Designing a minibinder against a Streptomyces extradiol dioxygenase

The target is an extradiol dioxygenase from Streptomyces.

Target sequence: MLVLDCAEPEPVAEFYAKLIGAELPDQRGMELIEITGRHGTRMAFRRDHGAAPPAWPRPDDSQQAHLHLVVPKDRMDDVERQVIDYGGRPMESQRSESGEQLRLFSDPAGHPFALRSV

Starting minibinder: GVEYRDQVVRIRASRSLRVAAVYADGRPIPATIDTEPDPGDPGPDGDQDITVRARVPATARRLTVILDDPADNQIVLNTYPDHPEAEFDLLR

Predicted structure:
């Protein structure tokens, strides 16, 4: 399970909950929000008042960690539309190290992630 | 001749994650994977410390570690092997 540090975890959790089909707990002010998607994807969002969004994309050699959400190939366009509708921002297309098609985004708090077609 | 560097990637992560592959500049490379569960965190939702050790060509510009989750998603860790060790804390 990937844990994201967020100054305000509630809107970030809402974004991913809609995207992965999870129920969102209605408890503002919690230090950790956990969600489980319809197909078993698990994510958590930790309140960190000192957290800043990543400066992405950066031209550089800095280390990065990215979530690559699996999406059926025939659903990629529809899921991309959902990402944008929910407040994500598209970045670029590329291929994974194994040659899979990726579409890159930032979430509303600036965290990078990708949709990986299968 | 080709020189190699020893690289170590230390990853703090949920126990549900597993290393699936390691790449140097897009080419798969062999690696030794050691995992150690966090002793204060029992059960399937606990944490683990993962240590990835690989010999990486000295000319490599990027080292990539792929983690799989149980839902077939991946977490992709990119680092640059200009230092012998890298750390990722996926719990923050």
């Amino acid at each position: 399970m990937l844990v994201l540090d967020c100054a305000e975890p509630e809107p970030v959790a809402e974004f991913y909950a809609k995207l992965i089909g999870a129920e969102l707990p209605d408890q503002r002010g919690m230090e950790l929000i956990e969600i489980t998607g319809r197909h078993g994807t698990r994510m958590a969002f930790r309140r960190d008042h000192g957290a800043a969004p990543p400066a992405w994309p950066r031209p550089d050699d800095s280390q990065q960690a990215h979530l690559h959400l699996v999406v059926p190939k025939d659903r990629m366009d529809d899921v991309e539309r959902q990402v944008i509708d929910y407040g994500g921002r598209p970045m670029e297309s590329q291929r994974s190290e194994s040659g899979e098609q990726l579409r890159l985004f930032s979430d509303p708090a600036g965290h990078p992630f990708a949709l990986r077609s299968v | 001749g080709v020189e190699y560097r020893d690289q170590v990637v230390r990853i703090r992560a949920s126990r549900s994650l597993r290393v699936a592959a390691v790449y140097a500049d897009g080419r798969p490379i062999p690696a030794t994977i050691d995992t150690e569960p966090d002793p204060g965190d029992p059960g399937p939702d606990g944490d683990q410390d993962i240590t990835v050790r690989a010999r990486v060509p000295a000319t490599a510009r990027r080292l990539t570690v792929i983690l799989d989750d149980p839902a077939d998603n991946q977490i992709v860790l990119n680092t640059y092997p200009d230092h012998p060790e890298a750390e990722f804390d996926l719990l923050r």

All structures and binding effects described here are predicted by computation, and none has been measured in a laboratory.

Trial 1 makes the substitutions Y23D, N73V and E87K in the starting design, which serves as the reference, the best design so far. Binder Y23 rests against target E97, and the backbone of E87 hydrogen-bonds to target Q63. Binder N73 touches target L69 and hydrogen-bonds to target T41 and the V70 backbone. The result is a large predicted loss, with no reliable bound arrangement. Valine cannot make asparagine's side-chain hydrogen bonds, which may matter, but the three effects cannot be separated.

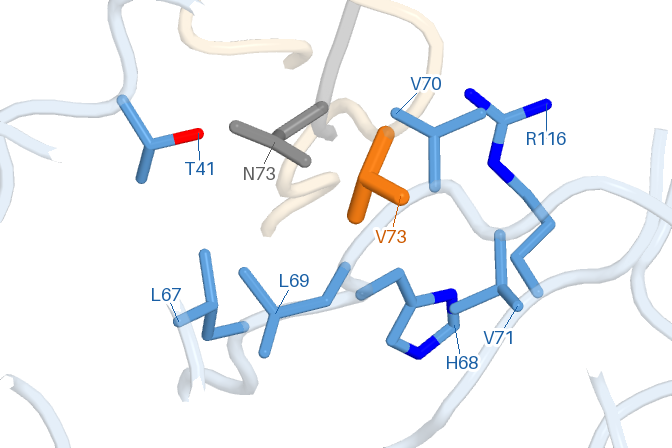
N73V overlaid on the reference near target T41, L69 and V70, with the old side chain gray, the new one orange and target residues blue. In every panel, a dashed line is a polar contact in that particular model; the text follows the consensus of the predictions, so the two can differ.

Trial 2 tests D82N, at a binder loop position with no lasting target contact. Predicted affinity increases, and this design becomes the reference. N82 makes no steady contact either, while binder G26 and R62 lose their bonds to target E97 and binder Y80 leaves target S62. The contacts do not explain the gain, although removing a negative charge might ease the approach to the target's acidic D60 and D61.

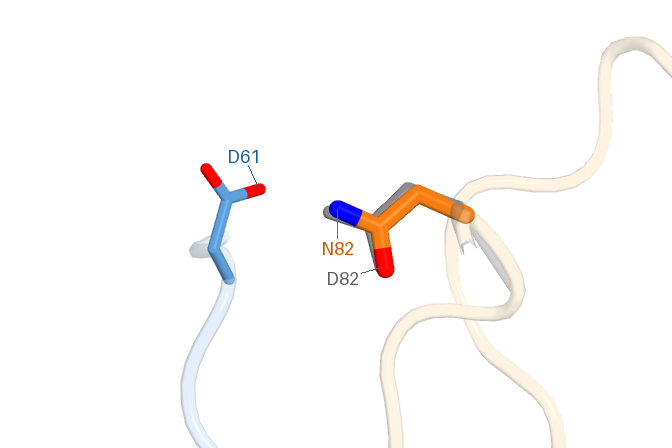
D82N in superimposed designs, with target D61.

Trial 3 introduces Q74E in the binder's sixth strand. Q74 pairs backbone to backbone with target H68, and its side chain lies along target R116 and hydrogen-bonds to it. The variant is expected to be a much weaker binder and is dropped. Yet E74 keeps the pairing, adds a hydrogen bond to H68 and forms a salt bridge with R116. These favorable-looking contacts leave the loss unexplained.

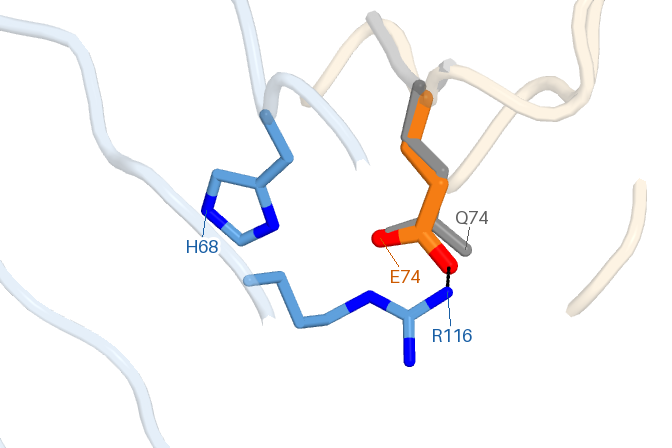
Q74E with target H68 and R116.

Trial 4 makes S14D in the binder's first strand, where the serine has no consistent partner on the target. There is a predicted gain, so D14 joins N82 in the reference. The aspartate forms a salt bridge with target R42. The likely benefit is that a previously unused position now offers a complementary charge to this arginine.

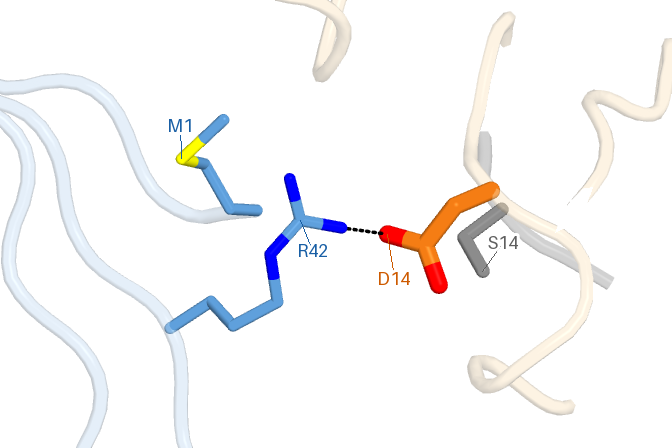
S14D with target M1 and R42.

Trial 5 combines Y23H, R62H and Q74R. In the current reference, binder Y23 touches target S98, and R62 forms a salt bridge with target D60 and a hydrogen bond to the target S62 backbone. Binder Q74 bonds to target H68 and R116. Predicted affinity is essentially unchanged, and the reference stays. H23 loses contact, H62 shifts to target P57, and R74 keeps the backbone pairing while placing a positive charge near R116. The salt bridge from binder D14 to target R42 also disappears. New contacts, including binder R61 against target P59, may offset these costs.

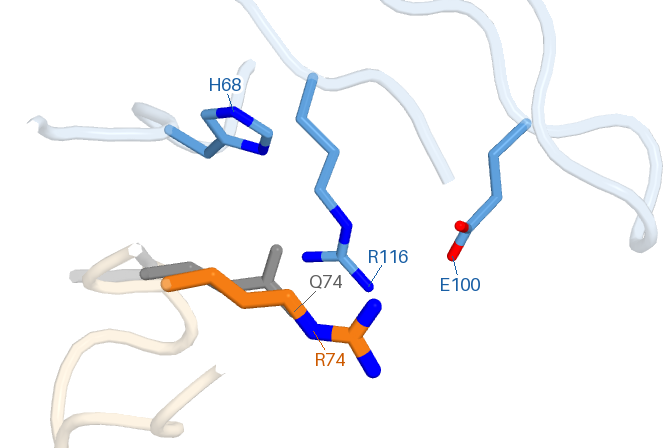
Q74R with target H68, E100 and R116.

Trial 6 brings together L77W, E87D and R92Q. Binder L77 only grazes target Q64 and A65, as E87 does target Q63. Binder R92 lies against target M1 and forms a salt bridge with target E34. Predicted affinity decreases sharply, and none of the three is kept. W77 makes fuller contact with Q64 and A65, but D87 has no partner, Q92 gives up the salt bridge, and binder I75 loses target M1. A bulky tryptophan may disturb the paired strands, although it is not tested alone.

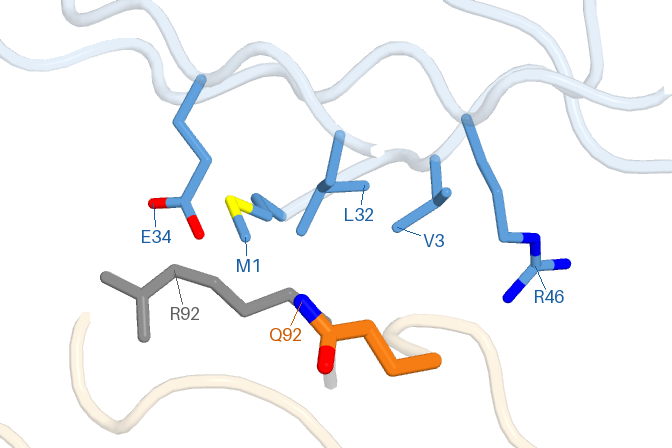
R92Q in superimposed designs, with target M1, V3, L32, E34 and R46.

Trial 7 applies D69T, F88G and L90F. Binder D69 hydrogen-bonds to target T41, F88 sits against target Q63, and L90 pairs with the backbone of target M1. The combination gives a predicted loss and is set aside. T69 preserves the hydrogen bond, G88 makes no steady contact, and F90 pairs with target V3 instead while reaching target Q63 and A65. This shift suggests that the binder's tail is rearranged, perhaps unfavorably, but no single substitution can be blamed.

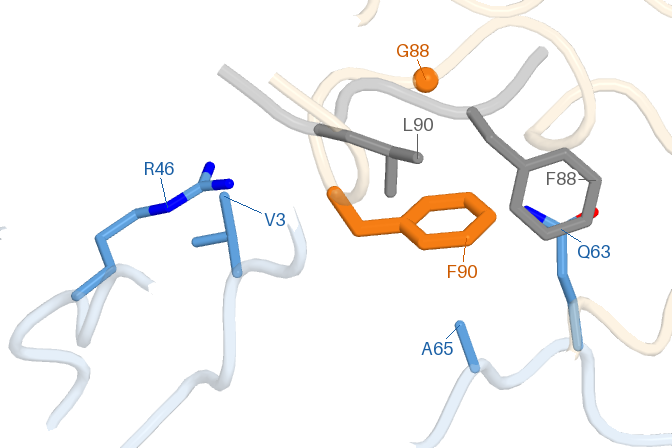
L90F and F88G in superimposed designs, with target V3, R46, Q63 and A65.

Trial 8 returns to Q74E, now in a reference carrying D14, where binder Q74 hydrogen-bonds to both target H68 and R116. This time predicted affinity holds level, and Q74 is retained. E74 again forms the salt bridge with R116, and it also nestles against target H68 and V70. The contrast with trial 3 suggests that the effect depends on the rest of the binder. In neither setting does the extra salt bridge bring a gain.

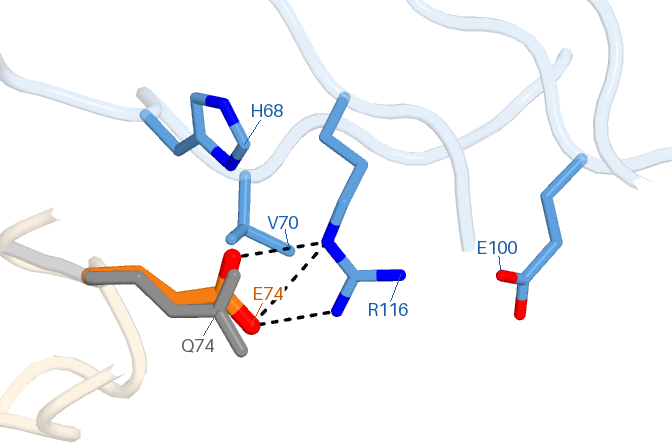
Q74E with target H68, V70, E100 and R116.

Trial 9 tests I75R. In the binder's sixth strand, I75 makes nonpolar contact with target M1 and L2. A large predicted loss follows, and the variant is discarded. No dependable complex emerges, so the arginine's contacts are unknown. A long, charged side chain probably fits poorly against this hydrophobic patch.

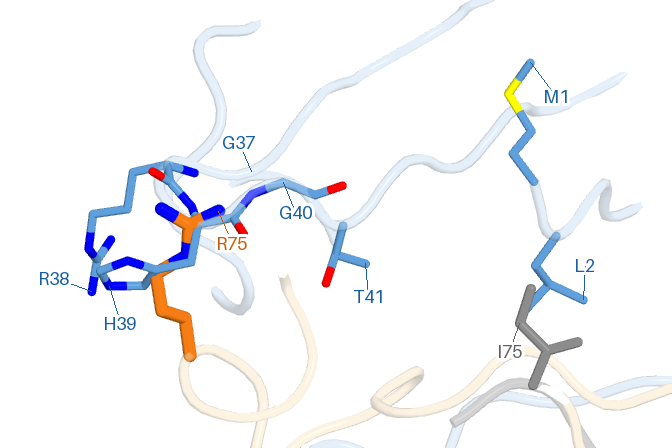
I75R overlaid on the reference near target M1, L2 and T41.

Trial 10 makes E87R in the binder's seventh strand, where the glutamate just brushes target Q63. The variant is expected to be a weaker binder and is not adopted. R87 hydrogen-bonds to Q63 through its backbone, which requires no particular side chain. Farther away, binder D69 loses target T41 and binder A71 loses target H39, so the charge reversal may act indirectly on how the binder sits.

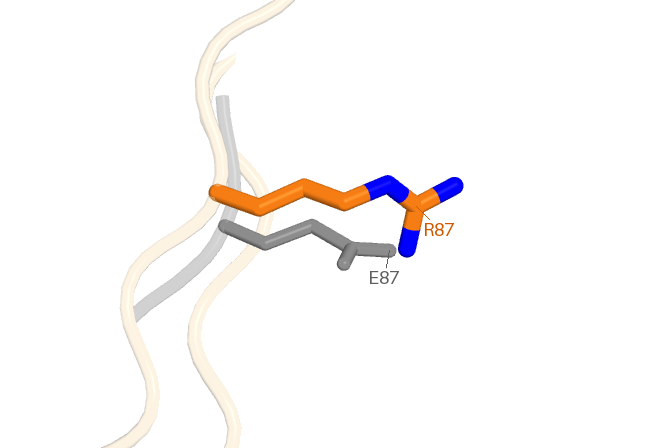
E87R, with no target residue close enough to be drawn.

Trial 11 tries E87I, replacing the same glutamate at the fringe of target Q63. Predicted affinity stays about the same, and the reference is unchanged. I87 makes the backbone hydrogen bond to Q63, with no contacts lost elsewhere. A negative charge therefore seems unnecessary here, and isoleucine is generally comfortable in a strand.

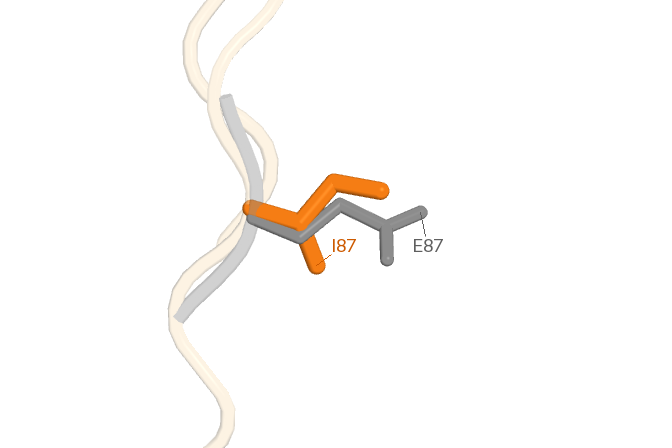
E87I, with no target residue near enough to show.

Trial 12 substitutes E87P at this lightly engaged position beside target Q63. Predicted affinity decreases, so E87 remains. Proline scarcely reaches Q63, and although binder T79 gains a hydrogen bond to that residue, the contacts with target T41 and H39 lost in trial 10 are lost again. Proline lacks a backbone NH and restricts strand geometry, which could explain why it fares worse than isoleucine.

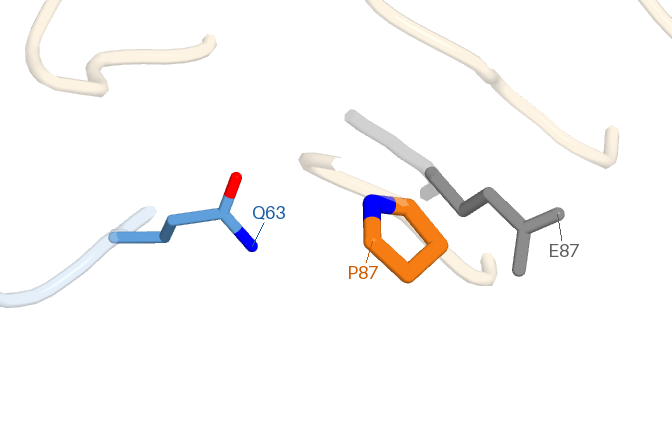
E87P with target Q63.

Trial 13 makes Y23E in the binder's second strand, where the tyrosine leans on target S98. No appreciable change in affinity is predicted, and Y23 stays. E23 has no steady partner, suggesting that the aromatic contact is dispensable. Binder D69 and A71 again lose target T41 and H39, while other contacts appear, including a backbone hydrogen bond from binder L91 to target R46. Losing those T41 and H39 contacts is thus not always costly, and may not fully explain trials 10 and 12.

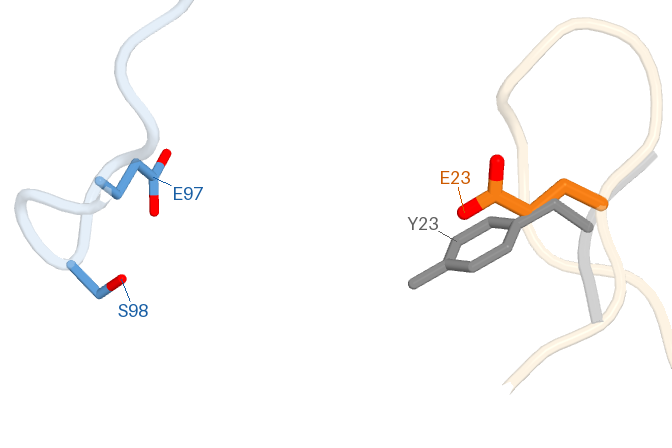
Y23E with target E97 and S98.

Trial 14 reverses the binder's C-terminal charge with R92D. The arginine contacts target M1 and forms a salt bridge with target E34. The variant is expected to bind about as well as the reference, which is kept. D92 forms a salt bridge with target R46 instead. With both acidic and basic target residues within reach, the chain end can apparently exchange one partner for another.

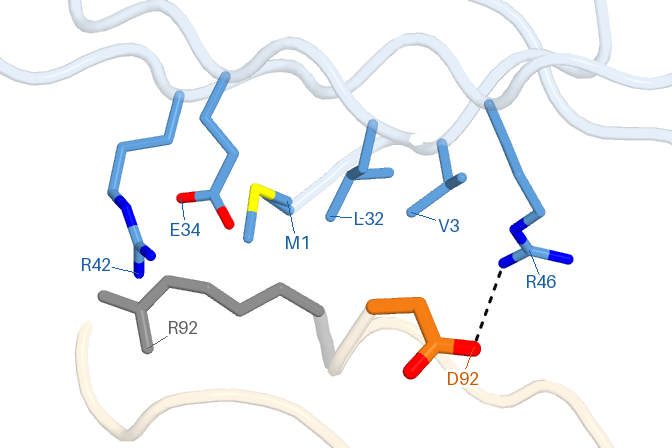
R92D with target M1, E34 and R46.

Trial 15 introduces N78R at the end of the binder's sixth strand. N78 pairs with the backbone of target Q64 and also rests against that residue. Predicted affinity falls steeply, and the substitution is rejected. The variant has no well-defined bound position. Arginine could in principle make the same backbone bonds, so its size or charge is the likelier problem, perhaps through crowding near target W56 and H66.

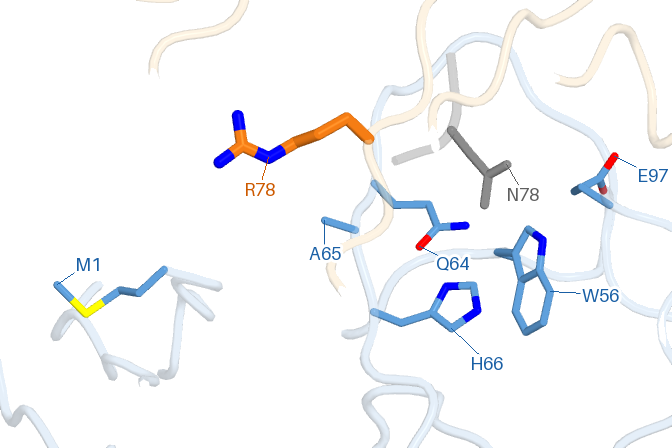
N78R overlaid on the reference near target W56, Q64 and H66.

Trial 16 combines D68R, H83Q and L91V. Binder D68 and H83 have no stable target contacts, and L91 only skims target V3 and R46. The design is expected to be a stronger binder, and all three substitutions enter the reference. The new residues engage the target no more than the old ones did. Elsewhere, binder D14 adds close contact with target R42, and binder R62 loses its salt bridge with target D60. The gain may be indirect and cannot be assigned to any one substitution.

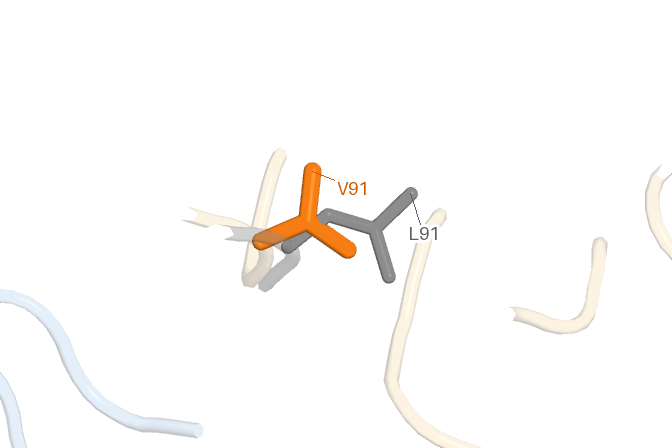
L91V, with no target residue within drawing range.

Trial 17 tests D89N in the binder's seventh strand, where the aspartate makes no sustained target contact. The predicted effect is neutral, and D89 is kept. N89 finds no partner either. The same chemical change helped at position 82, so removing negative charge does not appear to be a general route to improvement.

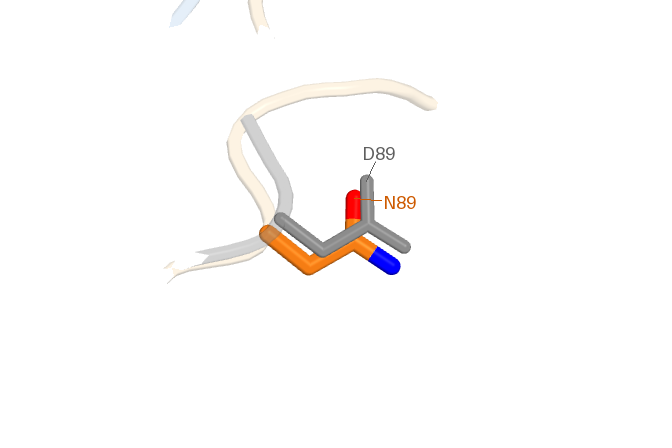
D89N, with no target residue close enough to appear.

Trial 18 makes N73R. Binder N73 sits against target L69 and hydrogen-bonds to target T41 and the V70 backbone. The outcome is a large predicted loss, and the reference stands. As with the N73V combination in trial 1, no credible complex is obtained. The site probably needs a compact polar side chain, since valine lacks the bonding groups and arginine is much longer and charged.

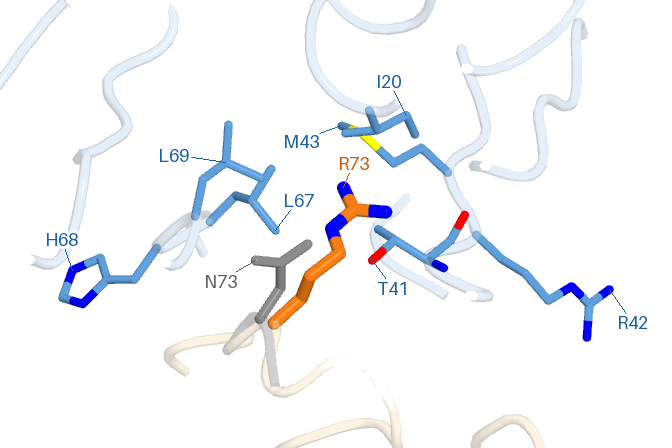
N73R overlaid on the reference near target T41, L67 and L69.

Trial 19 tests R62S in a binder loop, where the arginine now hydrogen-bonds to the backbone of target D60. Predicted affinity decreases, so R62 is retained. Binder S62 makes only glancing contact with target R58, and binder N78 shifts its packing from target Q64 to R58. Serine may be too short to hold this target loop. The histidine tolerated in trial 5 could still bond to the loop, though it came with other substitutions.

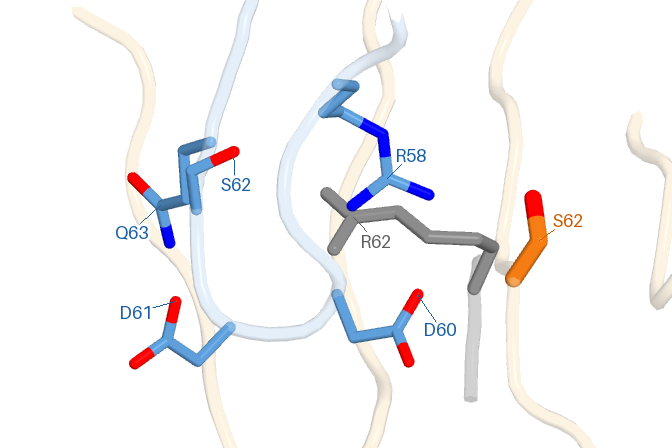
R62S with target R58, D60, D61, S62 and Q63.

The best design overall comes from trial 16 and carries S14D, D68R, D82N, H83Q and L91V. It shows a large predicted gain over the start, with a confidently modelled interface.

Final sequence: GVEYRDQVVRIRADRSLRVAAVYADGRPIPATIDTEPDPGDPGPDGDQDITVRARVPATARRLTVILRDPADNQIVLNTYPNQPEAEFDLVR

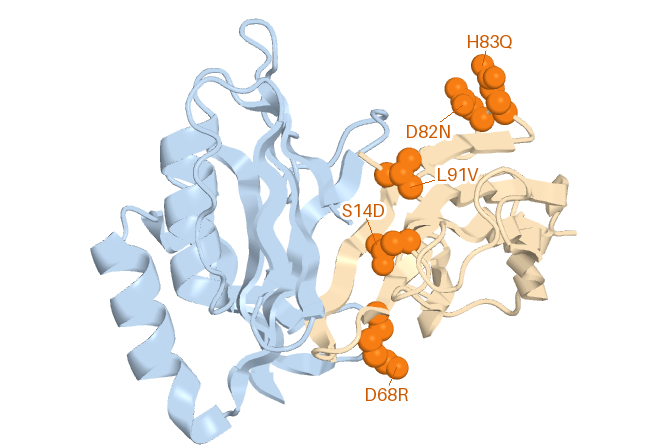
The final complex, with the target pale blue, the binder pale orange and side chains that differ from the start as orange spheres.

The predictions favor a binder that extends the target's sheet, with binder Q74, V76 and N78 pairing with the backbones of target H68, H66 and Q64. Along this strand, they favor a compact polar residue at 73 for target T41 and V70, a hydrophobic one at 75 for target M1 and L2, and a small side chain such as asparagine at 78. Arginine should be avoided at all three. At 74, neither charge shows an advantage over glutamine.

Around this core, the predictions favor an acidic residue at binder position 14 for target R42, asparagine over aspartate at 82, and a side chain at 62 long enough to bond to the target loop around D60. R68, Q83 and V91 are supported only as a group. Binder positions 23, 89 and 92 tolerate the single substitutions tried, while 87 accepts isoleucine but is best kept free of arginine and proline.